Interviewer: The target is a phosphoribosyl-ATP diphosphatase from Alphaproteobacteria: MSKDWVKDINEMQSKYQTHDWIKNADLNQLRAFLRFRVDFLEEELTETRNAQKVIDSEEIVDGLVDLCVVAIGTLDAFGVDPYKAWDSVLEANMAKEPGVKEGRPNPLGLPDLMKPEGWTAPSHEGNHGILPKLKGE

The starting design is a 69-residue minibinder: SRRERRARRWERFFYFELILMVASRIRQLQKKLPTAGGDEREEIEDQIEVLREIKPELERKFAALEAAQ

Here is the predicted structure of the unmutated complex.
Amino acid sequence: MSKDWVKDINEMQSKYQTHDWIKNADLNQLRAFLRFRVDFLEEELTETRNAQKVIDSEEIVDGLVDLCVVAIGTLDAFGVDPYKAWDSVLEANMAKEPGVKEGRPNPLGLPDLMKPEGWTAPSHEGNHGILPKLKGE
Amino acid sequence: SRRERRARRWERFFYFELILMVASRIRQLQKKLPTAGGDEREEIEDQIEVLREIKPELERKFAALEAAQ
């Protein structure tokens, strides 16, 4: 049983020769591919929200996993490194600490997220794959 | 139902992927033609012809699934 979703999704897309198609697609085809993937995500999210409203556990799990498969697959298809993108977000989020901010009224000592000195929001600069090319023309 | 809509959504997804796969295979075979000769060239051309017959069928199935959503 695999535990590496990025690897599994890359292999699935290789089976369908998705990367070869992307490599040879023209600009309009690439835009249509991205639109199809984003539209799929929108439909899946809508169905997951409907499942959430009635607490349909099976549909919630299915929806969340399907969103991950297609989101990771879209990054992979366009040459974004999903591991690097994941690490950038994870590092930024893990750098924040639960704590109590000094100098604010907080009589109950409630936690907040503390940003260390020098903290920055995650950036994907240098890891956009071929996505910038879709703005051409 | 939700399950039926999800099943159709994934069916659309995989027919879309099959269409891409056939297109990629045709392109790969076409790239071999300039250096192929004799029986190899004829075999490649036959394979391209078969794939070109299959692709519209996949496209029709995909279009039918899109119209049903």

How does it sit on the target?

Designer: The predictions give it no reliable placement. Every structure and binding outcome here comes from computation, with no experiment behind it. We compare each candidate with the parent sequence, the best design so far, and all swaps are in the binder.

Interviewer: Should R6Y/E17H be avoided?

Designer: Yes, predicted binding drops. The swaps replace charged residues in the first helix with rings. Neither design settles on the target, so there are no contacts to explain the drop.

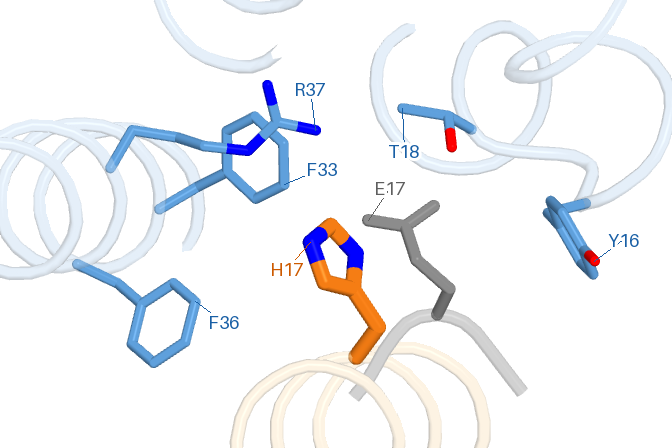
E17H near target Y16, F33, F36 and R37, with the old side chain gray, the new one orange and target residues blue. Only one of the repeated predictions is pictured each time, with dashes for its possible hydrogen bonds; only those that persist from model to model count as bonds in the text.

Interviewer: If we make F16L/K31R, do we lose affinity?

Designer: Yes, predicted affinity falls. In the same helix, an aromatic ring becomes a smaller hydrophobic group and a positive charge changes shape. The placement stays uncertain, leaving the cause open.

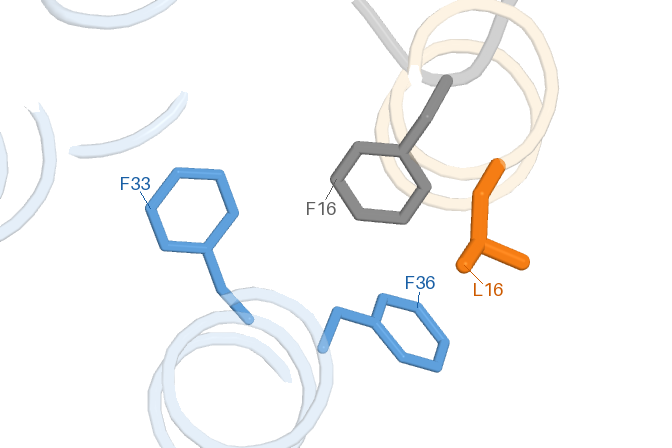
F16L with target F33 and F36.

Interviewer: Does R3K/K31E bind more tightly or more loosely?

Designer: More loosely, in the model. Position 3 keeps its charge and position 31 reverses it, but again there is no dependable interface to interpret. We keep the starting design.

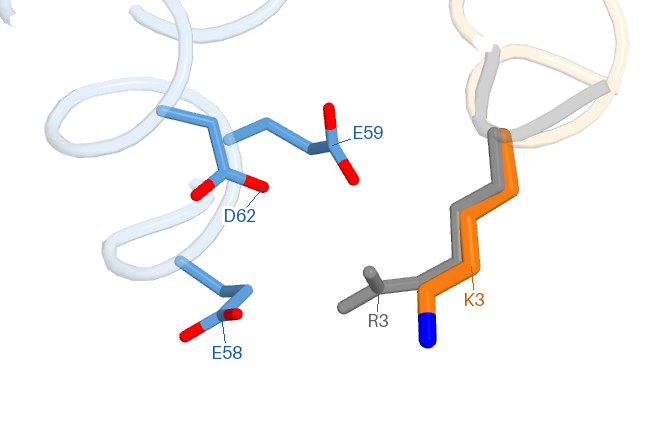
R3K with target E58, E59 and D62.

Interviewer: Does E17D/S24V improve binding?

Designer: Yes, predicted binding improves, and the binder now has a defined position, with its first helix against a largely helical face of the target. D17 forms a salt bridge with target R37, while V24 nestles against target W21, N24 and A25. The shorter acid may place its charge better, and valine offers the tryptophan a nonpolar surface that serine lacks. Either swap could be responsible, and both enter the parent sequence.

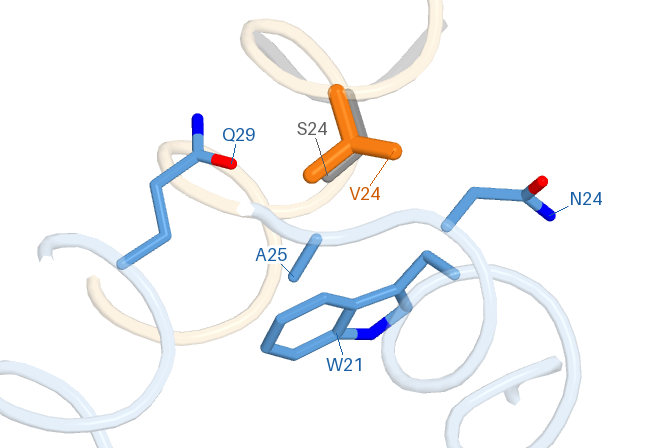
S24V with target W21, N24, A25 and Q29, the old binder overlaid on the new pose.

Interviewer: Should R12A/F16L be avoided?

Designer: Yes, predicted binding drops sharply, and the placement becomes uncertain. In the parent sequence, R12 pairs with target E43 and F16 rests on target A32 and F36. Alanine cannot make that salt bridge, and leucine lacks the broad ring. F16L also appeared in an earlier losing candidate, but never alone.

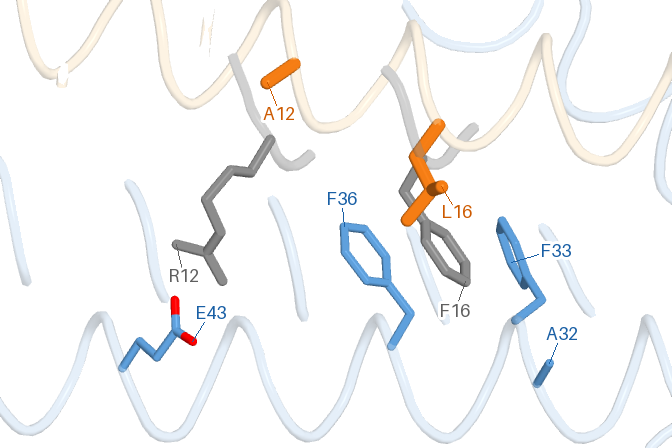
R12A/F16L with target A32, F33, F36 and E43.

Interviewer: If we make R9L/W10E, do we lose affinity?

Designer: Yes, a large loss is predicted, with no clear binding position left. R9 lies along target F40, E43, E44 and E47, forming a salt bridge with E44. W10 covers target F40, D66 and V70 and hydrogen bonds to D66. The swaps remove a positive charge beside acids and put a negative one near D66 and hydrophobic surface, both plausible mismatches.

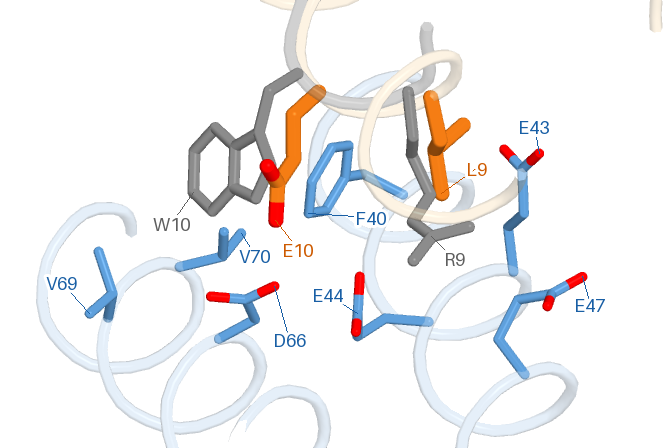
R9L/W10E overlaid on the earlier pose, with target F40, E43, E44, E47, D66, V69 and V70.

Interviewer: Is L20V/R27N a tighter or a looser binder?

Designer: Much looser, by prediction, and it has no settled pose. L20 fits against target W21, Q29 and F33, which the shorter valine may struggle to reach. R27 makes a salt bridge with target D26 and hydrogen bonds to target Q29 and the N24 backbone. Asparagine is shorter and uncharged, so it could be failing too.

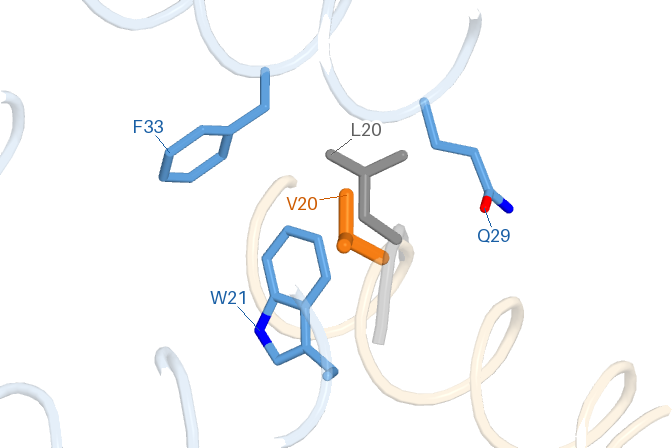
L20V overlaid on the earlier pose, with target W21, Q29 and F33.

Interviewer: Does A23D/V24L improve on the parent sequence?

Designer: No, predicted binding declines steeply and the pose is no longer reliable. A23 only grazes target Q29, so aspartate brings a charge to the interface rim with no evident partner. Leucine may be too bulky where V24 meets target W21, N24 and A25, though neither explanation is tested separately.

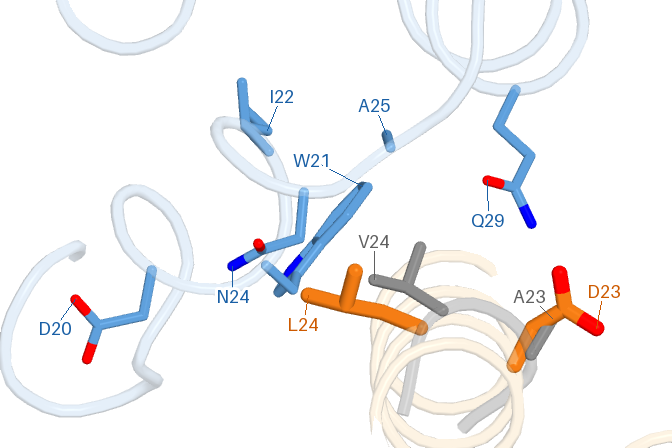
A23D/V24L overlaid on the earlier pose, with target D20, W21, I22, N24, A25 and Q29.

Interviewer: Should we avoid R6N/L20A?

Designer: Yes, modelled binding is far weaker, with no trustworthy placement. Asparagine gives up the salt bridge from R6 to target D66. Alanine removes most of the side chain lying against target W21, Q29 and F33. As with valine, shortening L20 may leave that patch poorly covered.

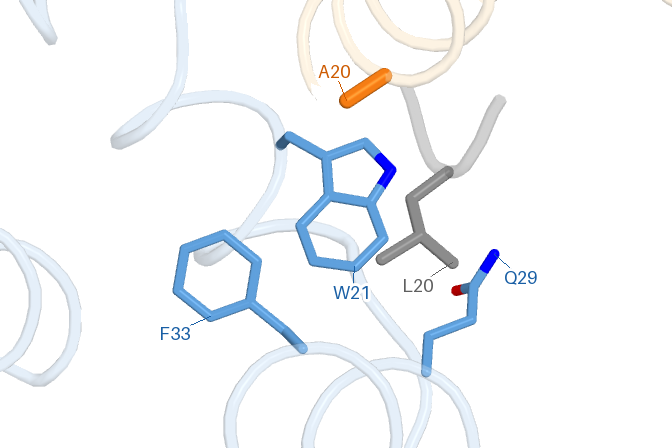
L20A with target W21, Q29 and F33.

Interviewer: Does R3K/F13M cost us affinity?

Designer: No, we gain a great deal of predicted affinity. Position 3 just brushes target E59 before and after. M13 keeps the phenylalanine's contacts with target F36, R37 and F40 but lets go of V70. Nearby, R6 now leans on target D62, W10 reaches target V69, and R9 adds a salt bridge to target E43 while leaving E47.

Flexible methionine may let the helix seat better than a rigid ring does. That makes F13M the likelier contributor, though it is not isolated. Both swaps are carried forward.

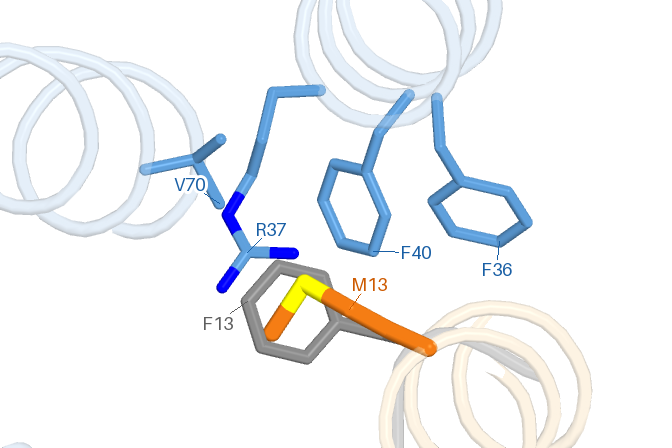
F13M with target F36, R37, F40 and V70.

Interviewer: Does R9Q/D17N bind more tightly or more loosely?

Designer: Far more loosely, the model says, and it loses its defined position. R9 pairs with target E43 and E44, while D17 pairs with target R37 and touches target W21 and F33. The amides can still hydrogen bond but cannot form salt bridges, which suggests that charge matters at one or both positions.

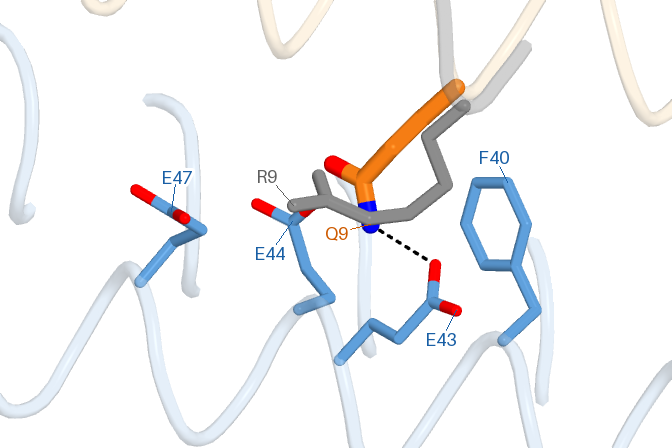
R9Q with target F40, E43, E44 and E47.

Interviewer: Is binding improved with R12F/L20K?

Designer: No, it is predicted to be much worse, with no convincing pose. Phenylalanine removes the charge that R12 offers target E43. Lysine has the length that valine and alanine lack, but brings a charge to the largely aromatic patch of target W21, Q29 and F33. Position 20 seems to need both reach and nonpolar character, although each of its swaps has a companion.

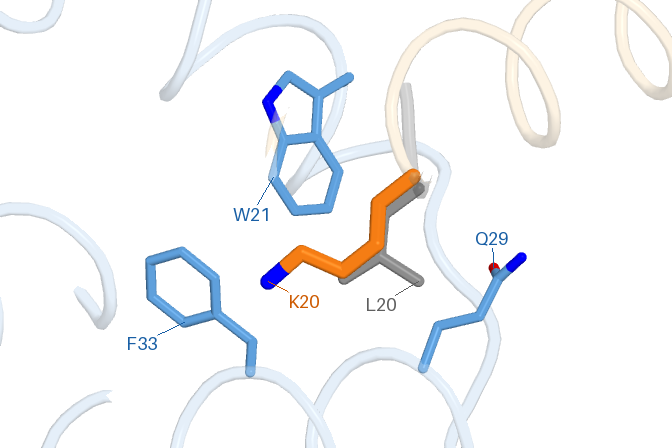
L20K overlaid on the earlier pose, with target W21, Q29 and F33.

Interviewer: Should M21R/R27Q be avoided?

Designer: No, it boosts predicted binding. M21 touches only target W21. Arginine keeps that contact, lies along target Q17, and hydrogen bonds to Q17 and the backbone of target Y16. Q27 retains the hydrogen bond to target Q29 but gives up those arginine contacts with target N24 and D26, and binder D17 no longer touches target W21.

The new hydrogen bonds may outweigh the losses, since arginine combines a long stem for packing with a polar tip. Evidently the salt bridge to D26 is dispensable in this combination. Both swaps join the parent sequence.

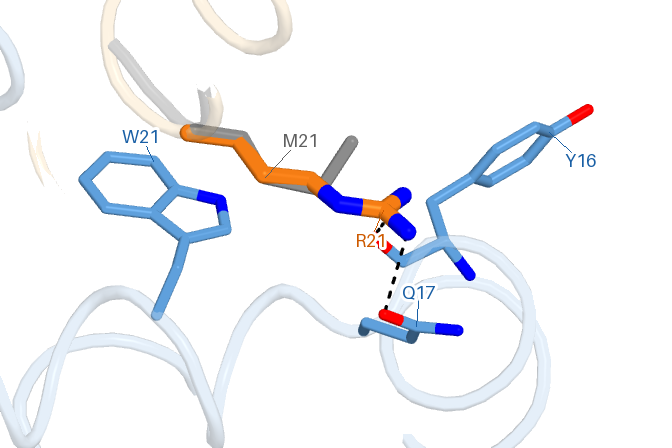
M21R with target Y16, Q17 and W21.

Interviewer: If we make R12W/M13Y, does affinity suffer?

Designer: Yes, predicted affinity falls a long way. W12 spreads over target F36, D39, F40 and E43 but loses the salt bridge to E43. Y13 keeps methionine's contacts, adds target V70 and hydrogen bonds to target R37. Binder R9 regains target E47 but also loses its salt bridge to E43, and target F33 exchanges binder D17 for F16.

Broader contact is evidently not enough. Leaving E43 without those charged partners may be costly, and a ring at position 13 may again seat the helix less well.

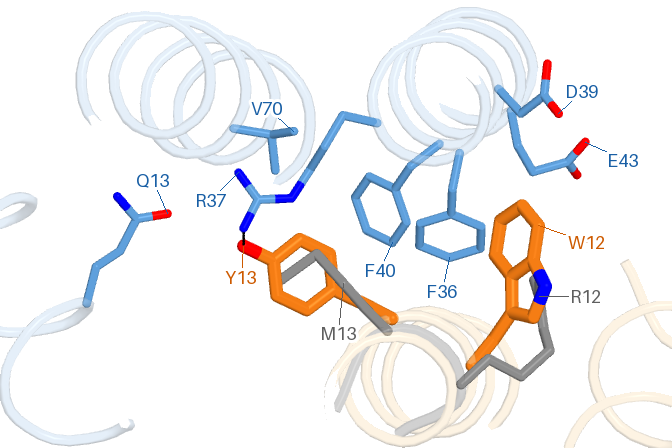
R12W/M13Y with target Q13, F36, R37, D39, F40, E43 and V70.

Interviewer: Does F14H/Q28M tighten or loosen binding?

Designer: Neither; it is predicted to bind about as well. Histidine rests on target Y16 as phenylalanine does, and methionine replaces glutamine against target N24. These peripheral contacts appear to tolerate a change in polarity. The parent sequence stays.

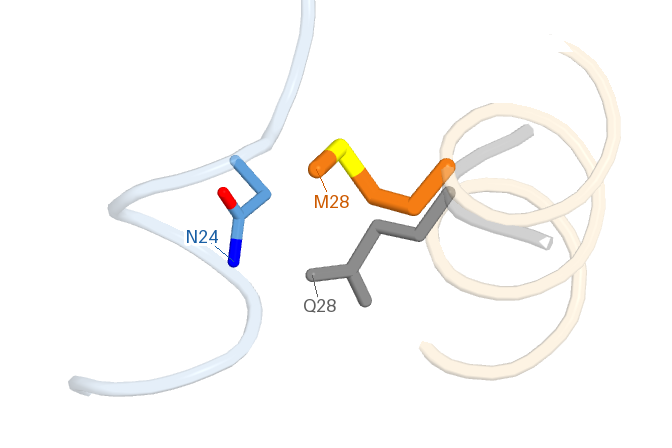
Q28M with target N24.

Interviewer: Does F14H/E45L improve binding?

Designer: No, predicted binding is on a par. H14 again meets target Y16, while position 45, in the second helix, makes no consistent target contact as glutamate or leucine. Either ring seems adequate at position 14, and neither swap is kept.

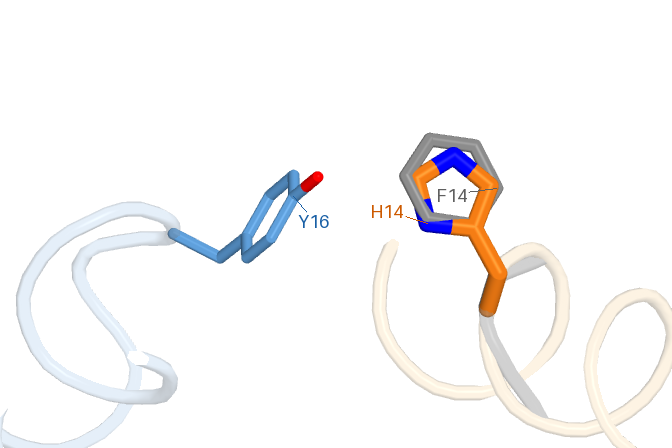
F14H with target Y16.

Interviewer: Which design comes out best overall?

Designer: The one carrying R3K/F13M/E17D/M21R/S24V/R27Q: SRKERRARRWERMFYFDLILRVAVRIQQLQKKLPTAGGDEREEIEDQIEVLREIKPELERKFAALEAAQ

It is predicted to bind far better than the start, with a well-defined interface. The first helix supplies nearly all of it, and F62 in the second helix adds a contact with target F36.

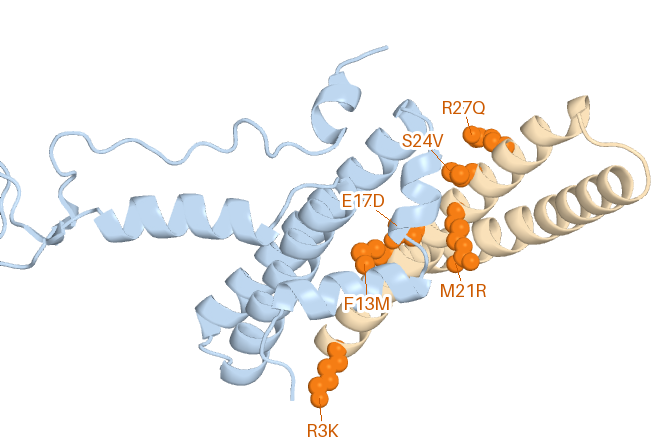
The final complex, with the target pale blue, the binder pale orange and side chains that differ from the start as orange spheres.

Interviewer: What does this target want from a binder?

Designer: The predictions favor a helix that matches its changing chemistry, bearing in mind that the swaps all come in pairs. At the acidic end, they favor arginines at binder positions 6, 9 and 12, facing target D62, D66, E43 and E44. Through the middle, they favor W10, a flexible M13, F16 and L20 against the hydrophobic surface around target V70, F40, F36, F33 and W21, with a short acid, D17, meeting target R37.

At the far end, they favor a compact, nonpolar V24 and a long hydrogen bond donor, R21, reaching target Y16 and Q17, with Q27 serving target Q29. Positions 14, 28 and 45 look tolerant. The changes to avoid, by these predictions, are removing the charges at 6, 9, 12 or 17, shrinking or charging L20, putting acids at 10 or 23, enlarging V24, and placing bulky rings at 12 and 13.